Mutating a nanobody against a HIT family protein

The target is a HIT family protein from Fastidiosibacteraceae.

Target sequence: MTAFVLDKRLADSSSLIKDLGDVQLRLSNNALVTWFLIVPKVSVIEWFELDLEMQLRLNALINTLSRFLKEDLHVDKVNVATIGNVVSQMHIHVIGRKKDDFCWPDVVWGKSESQAYEAHQKDDLISSLLTLI

Starting nanobody, numbered sequentially along the chain: EVQLVESGGGVVQPGGSLRLSCAASGFPLRFYAMYWYRQAAGIERELIASINVLGDPEYVDSVKGRFTISRDNSENTMYLQMNSLRAEDTGLYYCASPTGRSYRSRSRSYLYWGQGTLVTVSS

A model of the two together, with the target as the first chain:
């Protein structure tokens, strides 16, 4: 397998939760919503180009994160998307949305509002998730 | 109600095999990492195998190559295939899961445990 290099823009805008071998799970630095990024260590840029085994592995992780958002964090909706218009490296968004969040019902992409995590807030979130995966 | 029930323990000779089962109810186990622990007499429970949400297993060195963790999501059951058993594998075997807790009520040790199944390896 070719050496994987995480795109600098993804690295700079997120924190590593866990390296799962062939996939990185990351947390966006914007605390206004709970925003996971799943980055498979692949060179293809589109979902349909992923082999089936990778798609199934990513689906399992998407579903675990979605259940965590709904059941543990009590979000109203989960948004799941691949975009890639700015950063073409393959990555999947899994985002918890609440009806009172900063931009409901708009999607979060393209919004300039941001807020940093407090250290304890981020650590508690990451620790809680790590015990599940 | 979350429940984990282990079965498949018994008495076996050194070099023999056993397959343990952990039947889960009250939650779908596919959403969580799952664990096997064992407890020998006079010792704290030790983690021996885990399987993450992607299905990747991990083992402690003392069981690598001899034990295989797996799960069947359609049966909501986890397994531990134990081969080439040794006397030091004797103990109570427990499955565990970090299921169903709100992140806000974080108990330090929120693993749910089964009752355990006894494995005795003796000649």
């Amino acid at each position: 397998m070719t050496a994987f290099v995480l795109d600098k823009r993804l690295a700079d805008s997120s924190s590593l939760i866990k390296d799962l071998g062939d996939v990185q799970l990351r947390l966006s630095n914007n605390a206004l919503v709970t925003w996971f990024l799943i980055v498979p260590k692949v060179s293809v840029i589109e979902w349909f180009e992923l082999d089936l085994e990778m798609q199934l592995r990513l689906n399992a992780l998407i579903n675990t994160l979605s259940r965590f958002l709904k059941e543990d964090l009590h979000v109203d909706k989960v948004n799941v998307a691949t975009i890639g218009n700015v950063v073409s490296q393959m990555h999947i968004h899994v985002i918890g949305r609440k009806k009172d969040d900063f931009c409901w019902p708009d999607v979060v992409w393209g919004k300039s509002e941001s807020q940093a995590y407090e250290a304890h807030q981020k650590d508690d979130l990451i620790s809680s998730l790590l015990t599940l995966i | 109600e979350v429940q984990l029930v282990e079965s498949g323990g018994g008495v076996v000779q050194p070099g023999g095999s056993l397959r343990l089962s952990c039947a889960a109810s009250g939650f779908p186990l596919r959403f969580y990492a799952m664990y096997w622990y064992r407890q020998a007499a006079g010792i704290e429970r030790e983690l021996i195998a885990s399987i993450n949400v992607l299905g990747d297993p991990e083992y402690v060195d003392s069981v690598k190559g001899r034990f295989t963790i797996s799960r069947d999501n359609s049966e909501n059951t986890m397994y531990l295939q134990m081969n080439s058993l040794r006397a030091e594998d004797t103990g109570l075997y427990y499955c565990a899961s970090p299921t169903g807790r709100s992140y806000r009520s974080r108990s330090r040790s929120y693993l749910y445990w089964g009752q355990g199944t006894l494995v005795t390896v003796s000649s």

All structures and outcomes here are computed predictions, and none has been confirmed by experiment.

What do p.Asp56Phe and p.Arg101Asn do, given that binder Asp56 forms a salt bridge with target Arg57 and binder Arg101 grazes target Asp72?

Result: The variant comes out far behind in the prediction, so the starting design remains the parent sequence. The binder shifts, and its Phe56 rests against target Gly21 and Asp22. Losing the salt bridge may contribute.

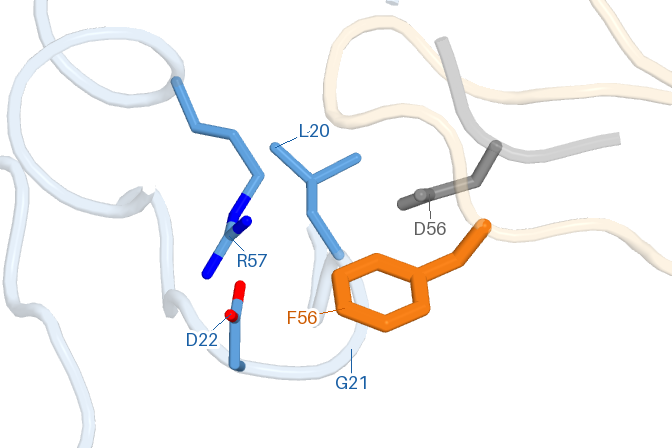
Close-up of p.Asp56Phe, old side chain gray and new orange, with target Gly21, Asp22 and Arg57 in blue. Each close-up shows one of several predicted models, with close polar atoms joined by dashes; the description keeps to bonds found in a majority of the models.

How do p.Tyr35Ile, p.Leu54Tyr and p.Tyr103His fare? Binder Tyr35 brushes target Thr131, Leu54 lies against target Leu20 and Arg57, and Tyr103 meets target Asp124 and Ser128.

Result: This is a far poorer predicted binder, with no reliable placement on the target and thus no contacts to explain the loss.

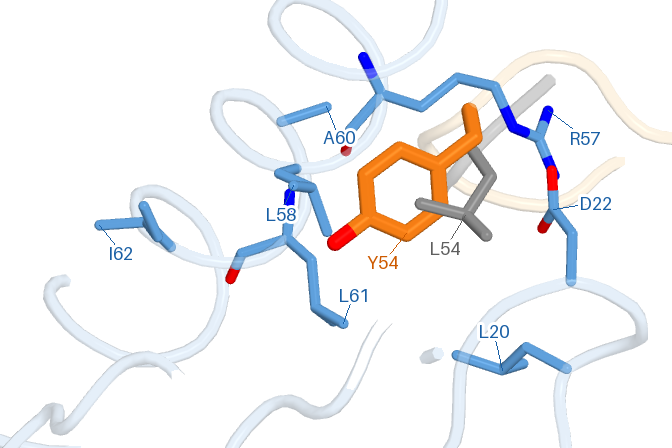
Position of p.Leu54Tyr among target Leu20, Arg57 and Leu61.

What about p.Thr99Gly, p.Ser107Leu and p.Ser109Gly, at binder CDR3 positions that make no lasting target contact?

Result: The modelled interface improves, and this becomes the parent sequence. Binder Leu107 settles against target Asp124, Ser127 and Ser128, while neighbouring Arg106 gains a salt bridge to target Asp72 and hydrogen bonds to Ser128 and Thr131. Leucine offers more packing surface and the glycines may let the loop adjust, but their contributions cannot be separated.

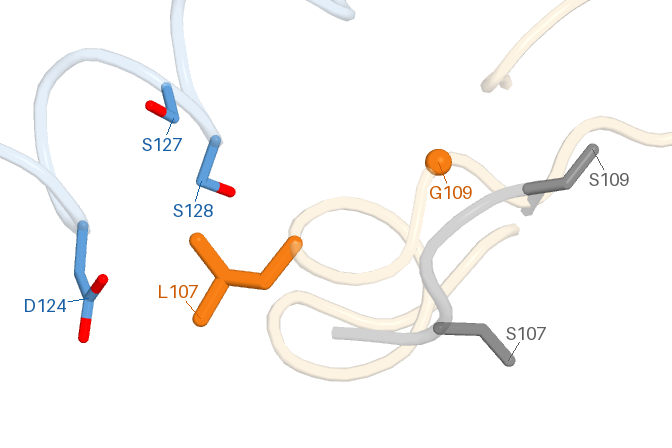
Mutations p.Ser107Leu and p.Ser109Gly, with target Asp124, Ser127 and Ser128.

What follows from p.Tyr32Gln, p.Leu54Tyr and p.Arg106Ser? Binder Tyr32 touches target Leu132 and hydrogen-bonds to Arg67, Leu54 meets target Leu20 and Arg57, and Arg106 pairs with target Asp72.

Result: By the model, the variant is far less likely to bind, and its position is uncertain. Each mutation replaces an interface residue, so any could be responsible.

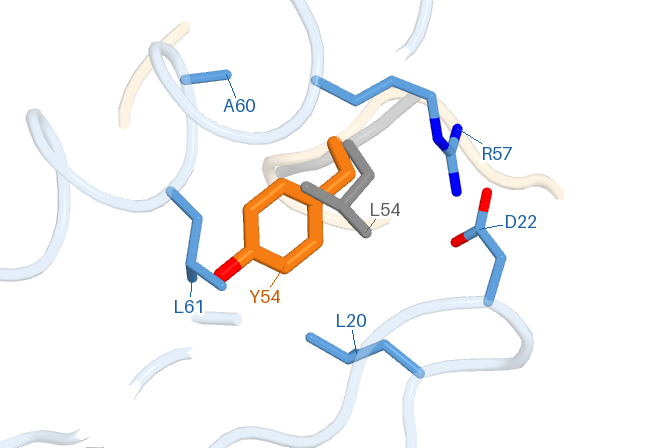
View of p.Leu54Tyr with target Leu20, Arg57 and Ala60.

Binder Phe31 lies against target Asn63 and Arg67, while Ala33 touches target Ile133 and shares a backbone hydrogen bond with Leu132. What happens with p.Phe31Arg and p.Ala33Pro?

Result: The pair comes out ahead in the prediction and joins the parent sequence. Binder Pro33 loses the hydrogen bond but fits against target Thr131, Leu132 and Ile133, and binder Leu54 reaches target Leu61. Binder Arg31 sits against target Arg67 despite their like charges. The proline ring may suit the target's nonpolar chain end, though neither mutation is tested alone.

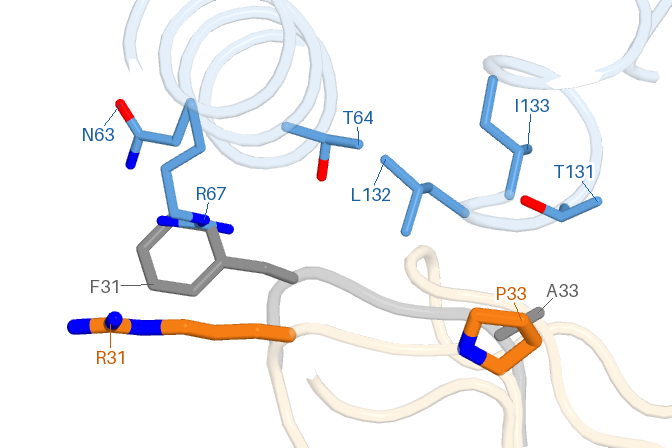
Mutations p.Phe31Arg and p.Ala33Pro, with target Arg67, Leu132 and Ile133.

How does the design respond to p.Tyr32Trp, p.Asn52Val and p.Arg106His? Binder Tyr32 rests on target Leu132, Asn52 skims target Leu20 and Ile133, and Arg106 engages target Asp72, Ser128 and Thr131.

Result: The mutations are expected to reduce affinity greatly, and no dependable binding arrangement emerges. Histidine, shorter and mostly neutral, probably cannot replace arginine's bonds, although the other changes may also matter.

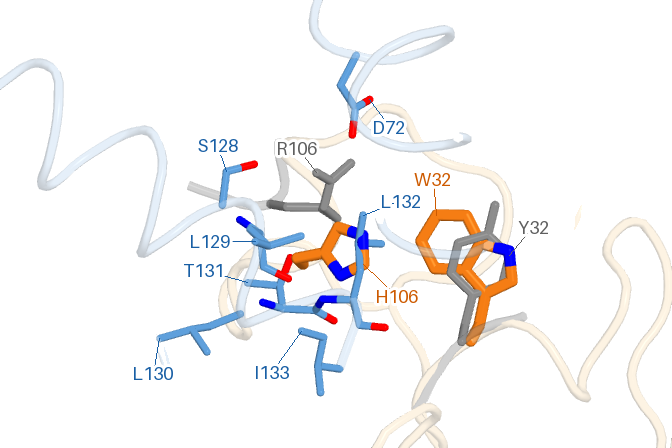
Mutations p.Arg106His and p.Tyr32Trp, with target Asp72, Ser128 and Leu132.

What do p.Pro28Thr and p.Tyr110Ile do, when neither binder residue consistently touches the target?

Result: Predicted binding is about the same, and the parent sequence stays. Neither new residue engages the target, and binder Pro33 loses contact with target Thr131 at no evident cost.

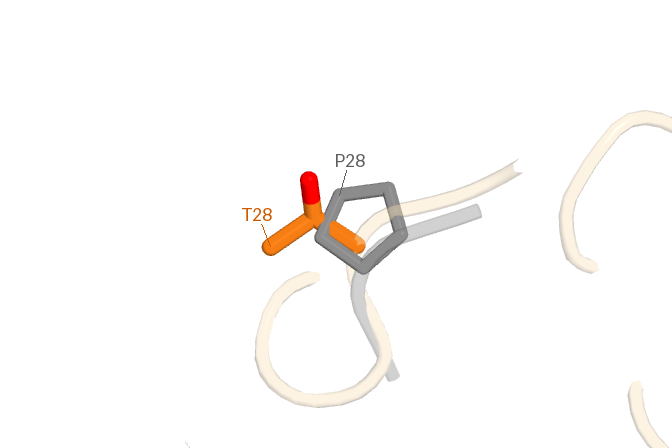
Close-up of p.Pro28Thr, with no target residue nearby.

And if p.Pro28Thr is paired with p.Arg30Ser, at another binder position without lasting contact?

Result: The variant comes out roughly level in the prediction and is not kept. Both positions stay off the target, which probably explains their tolerance.

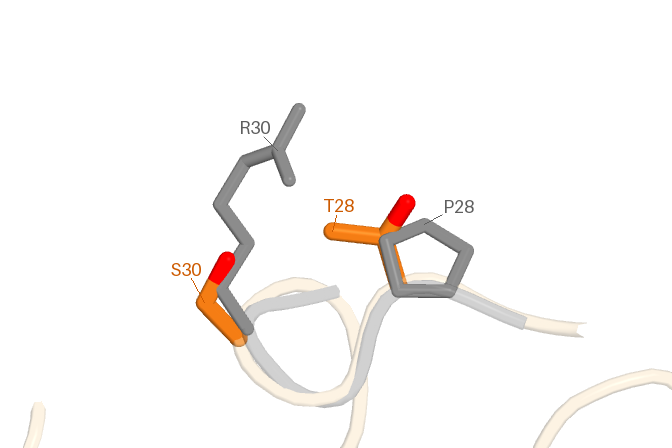
Mutations p.Pro28Thr and p.Arg30Ser, with no target residue nearby.

What comes of p.Ser105Asp, p.Leu107Arg and p.Tyr110Leu? Of these binder residues, only Leu107 steadily meets the target, at Asp124, Ser127 and Ser128.

Result: Expected affinity hardly changes, and the parent sequence stands. Binder Arg107 forms a salt bridge with target Asp124, but Arg106 loses its hydrogen bonds to target Ser128 and Thr131. The gain and losses may cancel.

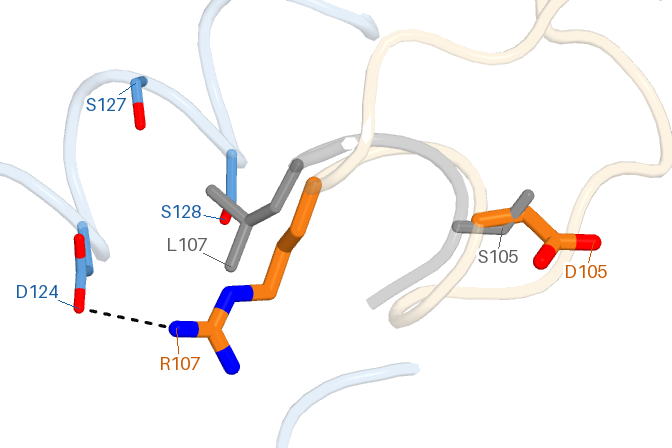
Mutations p.Leu107Arg and p.Ser105Asp, with target Asp124, Ser127 and Ser128.

What if p.Arg30Ser and p.Tyr110Ile, both outside the binder's contact surface, are combined?

Result: The variant is about as likely to bind, by the model, and is set aside. Again, neither new side chain holds on to the target.

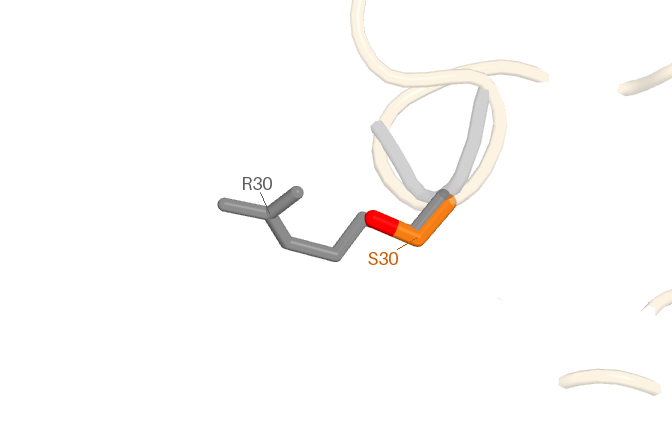
View of p.Arg30Ser, with no target residue nearby.

Binder Val53 touches target Ile133 and shares a backbone hydrogen bond with it, while Leu107 lies along the target helix bearing Asp124. How do p.Val53Ile and p.Leu107Arg fare?

Result: This is a poorer predicted binder. Its Ile53 adds contact with target Ala60 and its Arg107 pairs with target Asp124, but Pro33 leaves target Thr131 and Arg106 loses its bond to target Ser128. The added contacts may come at the expense of established ones.

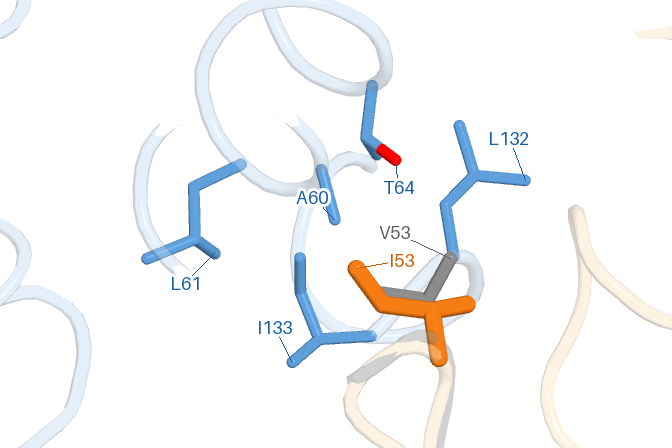
Close-up of p.Val53Ile with target Ala60, Thr64 and Ile133.

What is the effect of p.Arg31Leu, p.Ser105Glu and p.Leu107Ser? Binder Arg31 adjoins target Arg67, Ser105 has no regular partner, and Leu107 covers target Asp124, Ser127 and Ser128.

Result: The modelled interface deteriorates sharply. Binder Leu31 meets target Asn63, Thr64 and Arg67, while Ser107 only grazes target Ser128. Binder Pro33 slips off target Thr131 and Ile133, and Val53 loses its backbone bond to the latter. Both reduced CDR3 packing and a looser hold on the target's chain end may contribute.

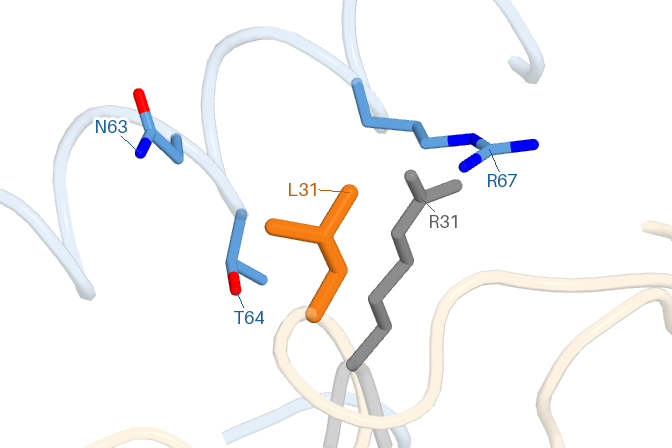
View of p.Arg31Leu with target Asn63, Thr64 and Arg67.

Binder Tyr32 and Arg106 both touch target Leu132, and the arginine also bonds to target Asp72, Ser128 and Thr131. What do p.Tyr32Asn and p.Arg106Ser do?

Result: The design falls far behind in the prediction. Neither shorter side chain keeps a target contact, the binder moves, and its Tyr103 leaves target Phe68 and Asp72. The original pair probably helps hold the binder in place.

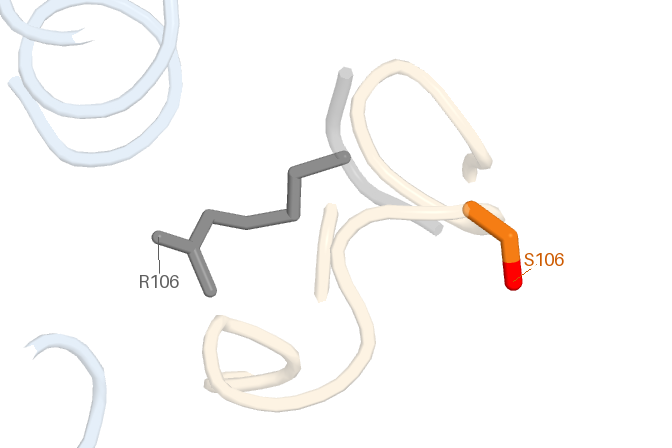
Close-up of p.Arg106Ser on the binder.

What happens with p.Arg31Asp, p.Tyr32Met and p.Leu54Trp? Binder Arg31 meets target Arg67, Tyr32 meets target Leu132, and Leu54 nestles among target Leu20, Arg57, Ala60 and Leu61.

Result: A large reduction in affinity is expected. Binder Asp31 forms no salt bridge with target Arg67, Met32 keeps the contact with target Leu132, and Trp54 reaches target Ile133 and hydrogen-bonds to Thr64. Binder Pro33, Tyr103 and Leu107 each lose some packing, perhaps because the bulky ring or the reversed charge disturbs the fit.

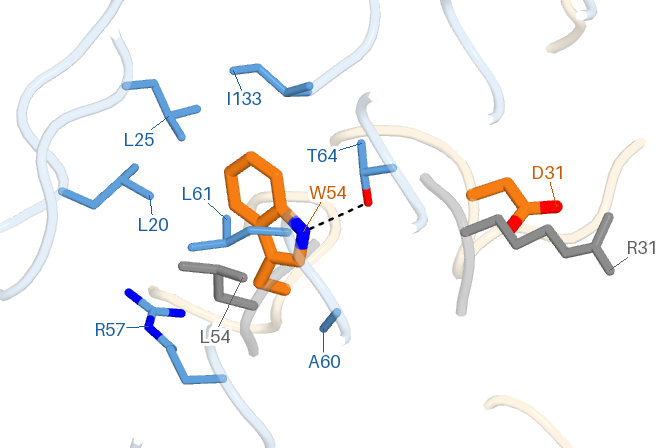
Mutations p.Leu54Trp and p.Arg31Asp, with target Leu20, Leu61 and Thr64.

How about p.Pro33Asn, p.Tyr35Val and p.Leu54Asn? Binder Pro33 covers the target's chain end, Tyr35 brushes target Thr131, and Leu54 sits by target Leu20 and Leu61.

Result: The variant is a much poorer predicted binder and cannot be placed reliably. Polar asparagines plausibly suit these nonpolar patches badly, but there are no contacts to confirm it.

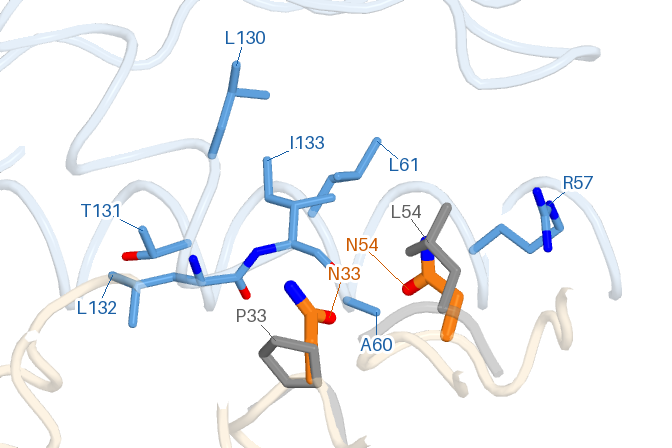
Mutations p.Pro33Asn and p.Leu54Asn, with target Leu61, Leu132 and Ile133.

What do p.Val53Ser and p.Arg106Asn bring, where binder Val53 holds target Ile133 and Arg106 links target Asp72, Ser128 and Thr131?

Result: Binding is far less likely, by the model, and the arrangement is unresolved. Losing valine's nonpolar surface, arginine's charge and reach, or both could account for this.

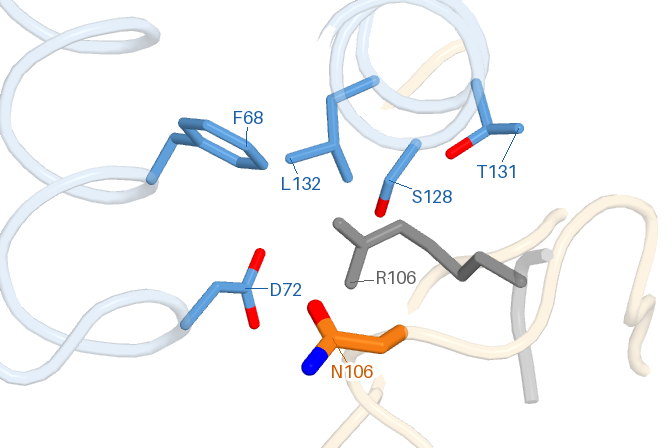
View of p.Arg106Asn with target Asp72, Ser128 and Thr131.

With binder Arg31 beside target Arg67 and Leu107 against target Asp124, Ser127 and Ser128, how do p.Arg31Tyr and p.Leu107Arg perform?

Result: They come out far behind in the prediction. Binder Arg107 again pairs with target Asp124, and Tyr31 meets target Asn63, Thr64 and Arg67. As in the Leu31 variant, binder Pro33 loses its packing and Val53 its backbone bond at target Ile133. Since Arg107 is tolerated in an earlier trial, suspicion falls mainly on Tyr31.

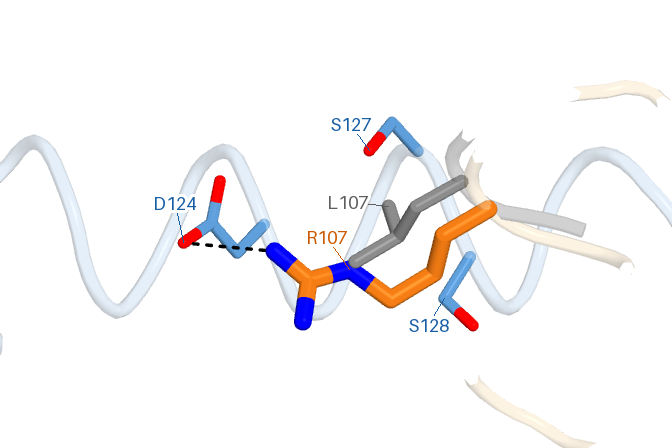
Close-up of p.Leu107Arg with target Asp124, Ser127 and Ser128.

What follows from p.Val53Ala, p.Asp56Arg and p.Arg106Tyr? Binder Val53 touches target Ile133, while binder Asp56 and Arg106 form salt bridges with target Arg57 and Asp72, respectively.

Result: Predicted binding is far poorer, with no trustworthy placement. Removing both charge pairs and putting a positive residue near target Arg57 are likely contributors.

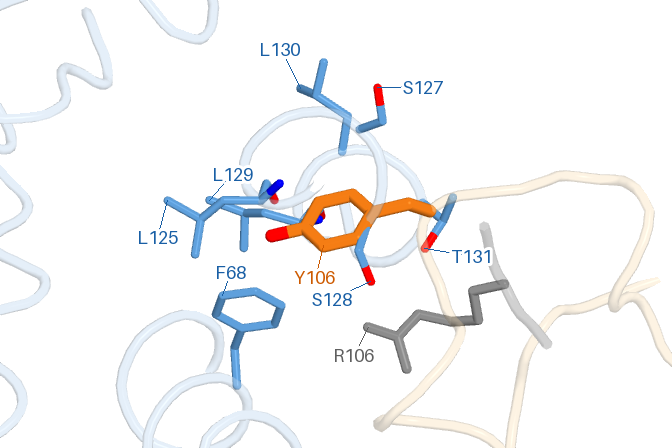
View of p.Arg106Tyr with target Phe68, Ser128 and Thr131.

The best design carries p.Phe31Arg, p.Ala33Pro, p.Thr99Gly, p.Ser107Leu and p.Ser109Gly. It is a far better predicted binder than the start, with a confidently modelled interface.

Final sequence: EVQLVESGGGVVQPGGSLRLSCAASGFPLRRYPMYWYRQAAGIERELIASINVLGDPEYVDSVKGRFTISRDNSENTMYLQMNSLRAEDTGLYYCASPGGRSYRSRLRGYLYWGQGTLVTVSS

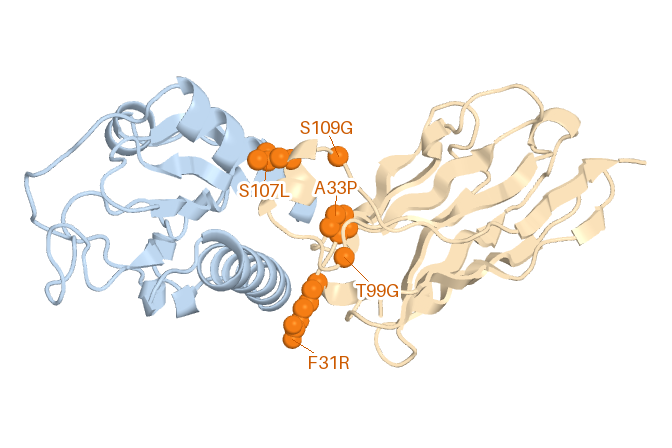
The whole final complex, target pale blue and binder pale orange, with side chains that differ from the start as orange spheres.

The predictions favor a close nonpolar fit around target Leu132 and Ile133, supplied by binder Tyr32, Pro33 and Val53, with the valine's backbone hydrogen bond intact. They favor a medium-sized hydrophobic residue, binder Leu54, against target Leu20 and Leu61, and acidic Asp56 opposite target Arg57. In CDR3, long, positive Arg106 ties together target Asp72, Ser128 and Thr131, flanked by packing from binder Tyr103 and Leu107. Arginine at binder position 31 belongs to the favored combination, although its contacts do not explain why.

Binder positions 28, 30 and 110 tolerate the mutations tried without predicted gain. Because mutations come in groups, lessons about single positions remain inferences, but the predictions argue against replacing binder Tyr32, Asp56 or Arg106, putting aromatic or polar residues at position 54, and adding contacts that loosen the hold on the target's chain end.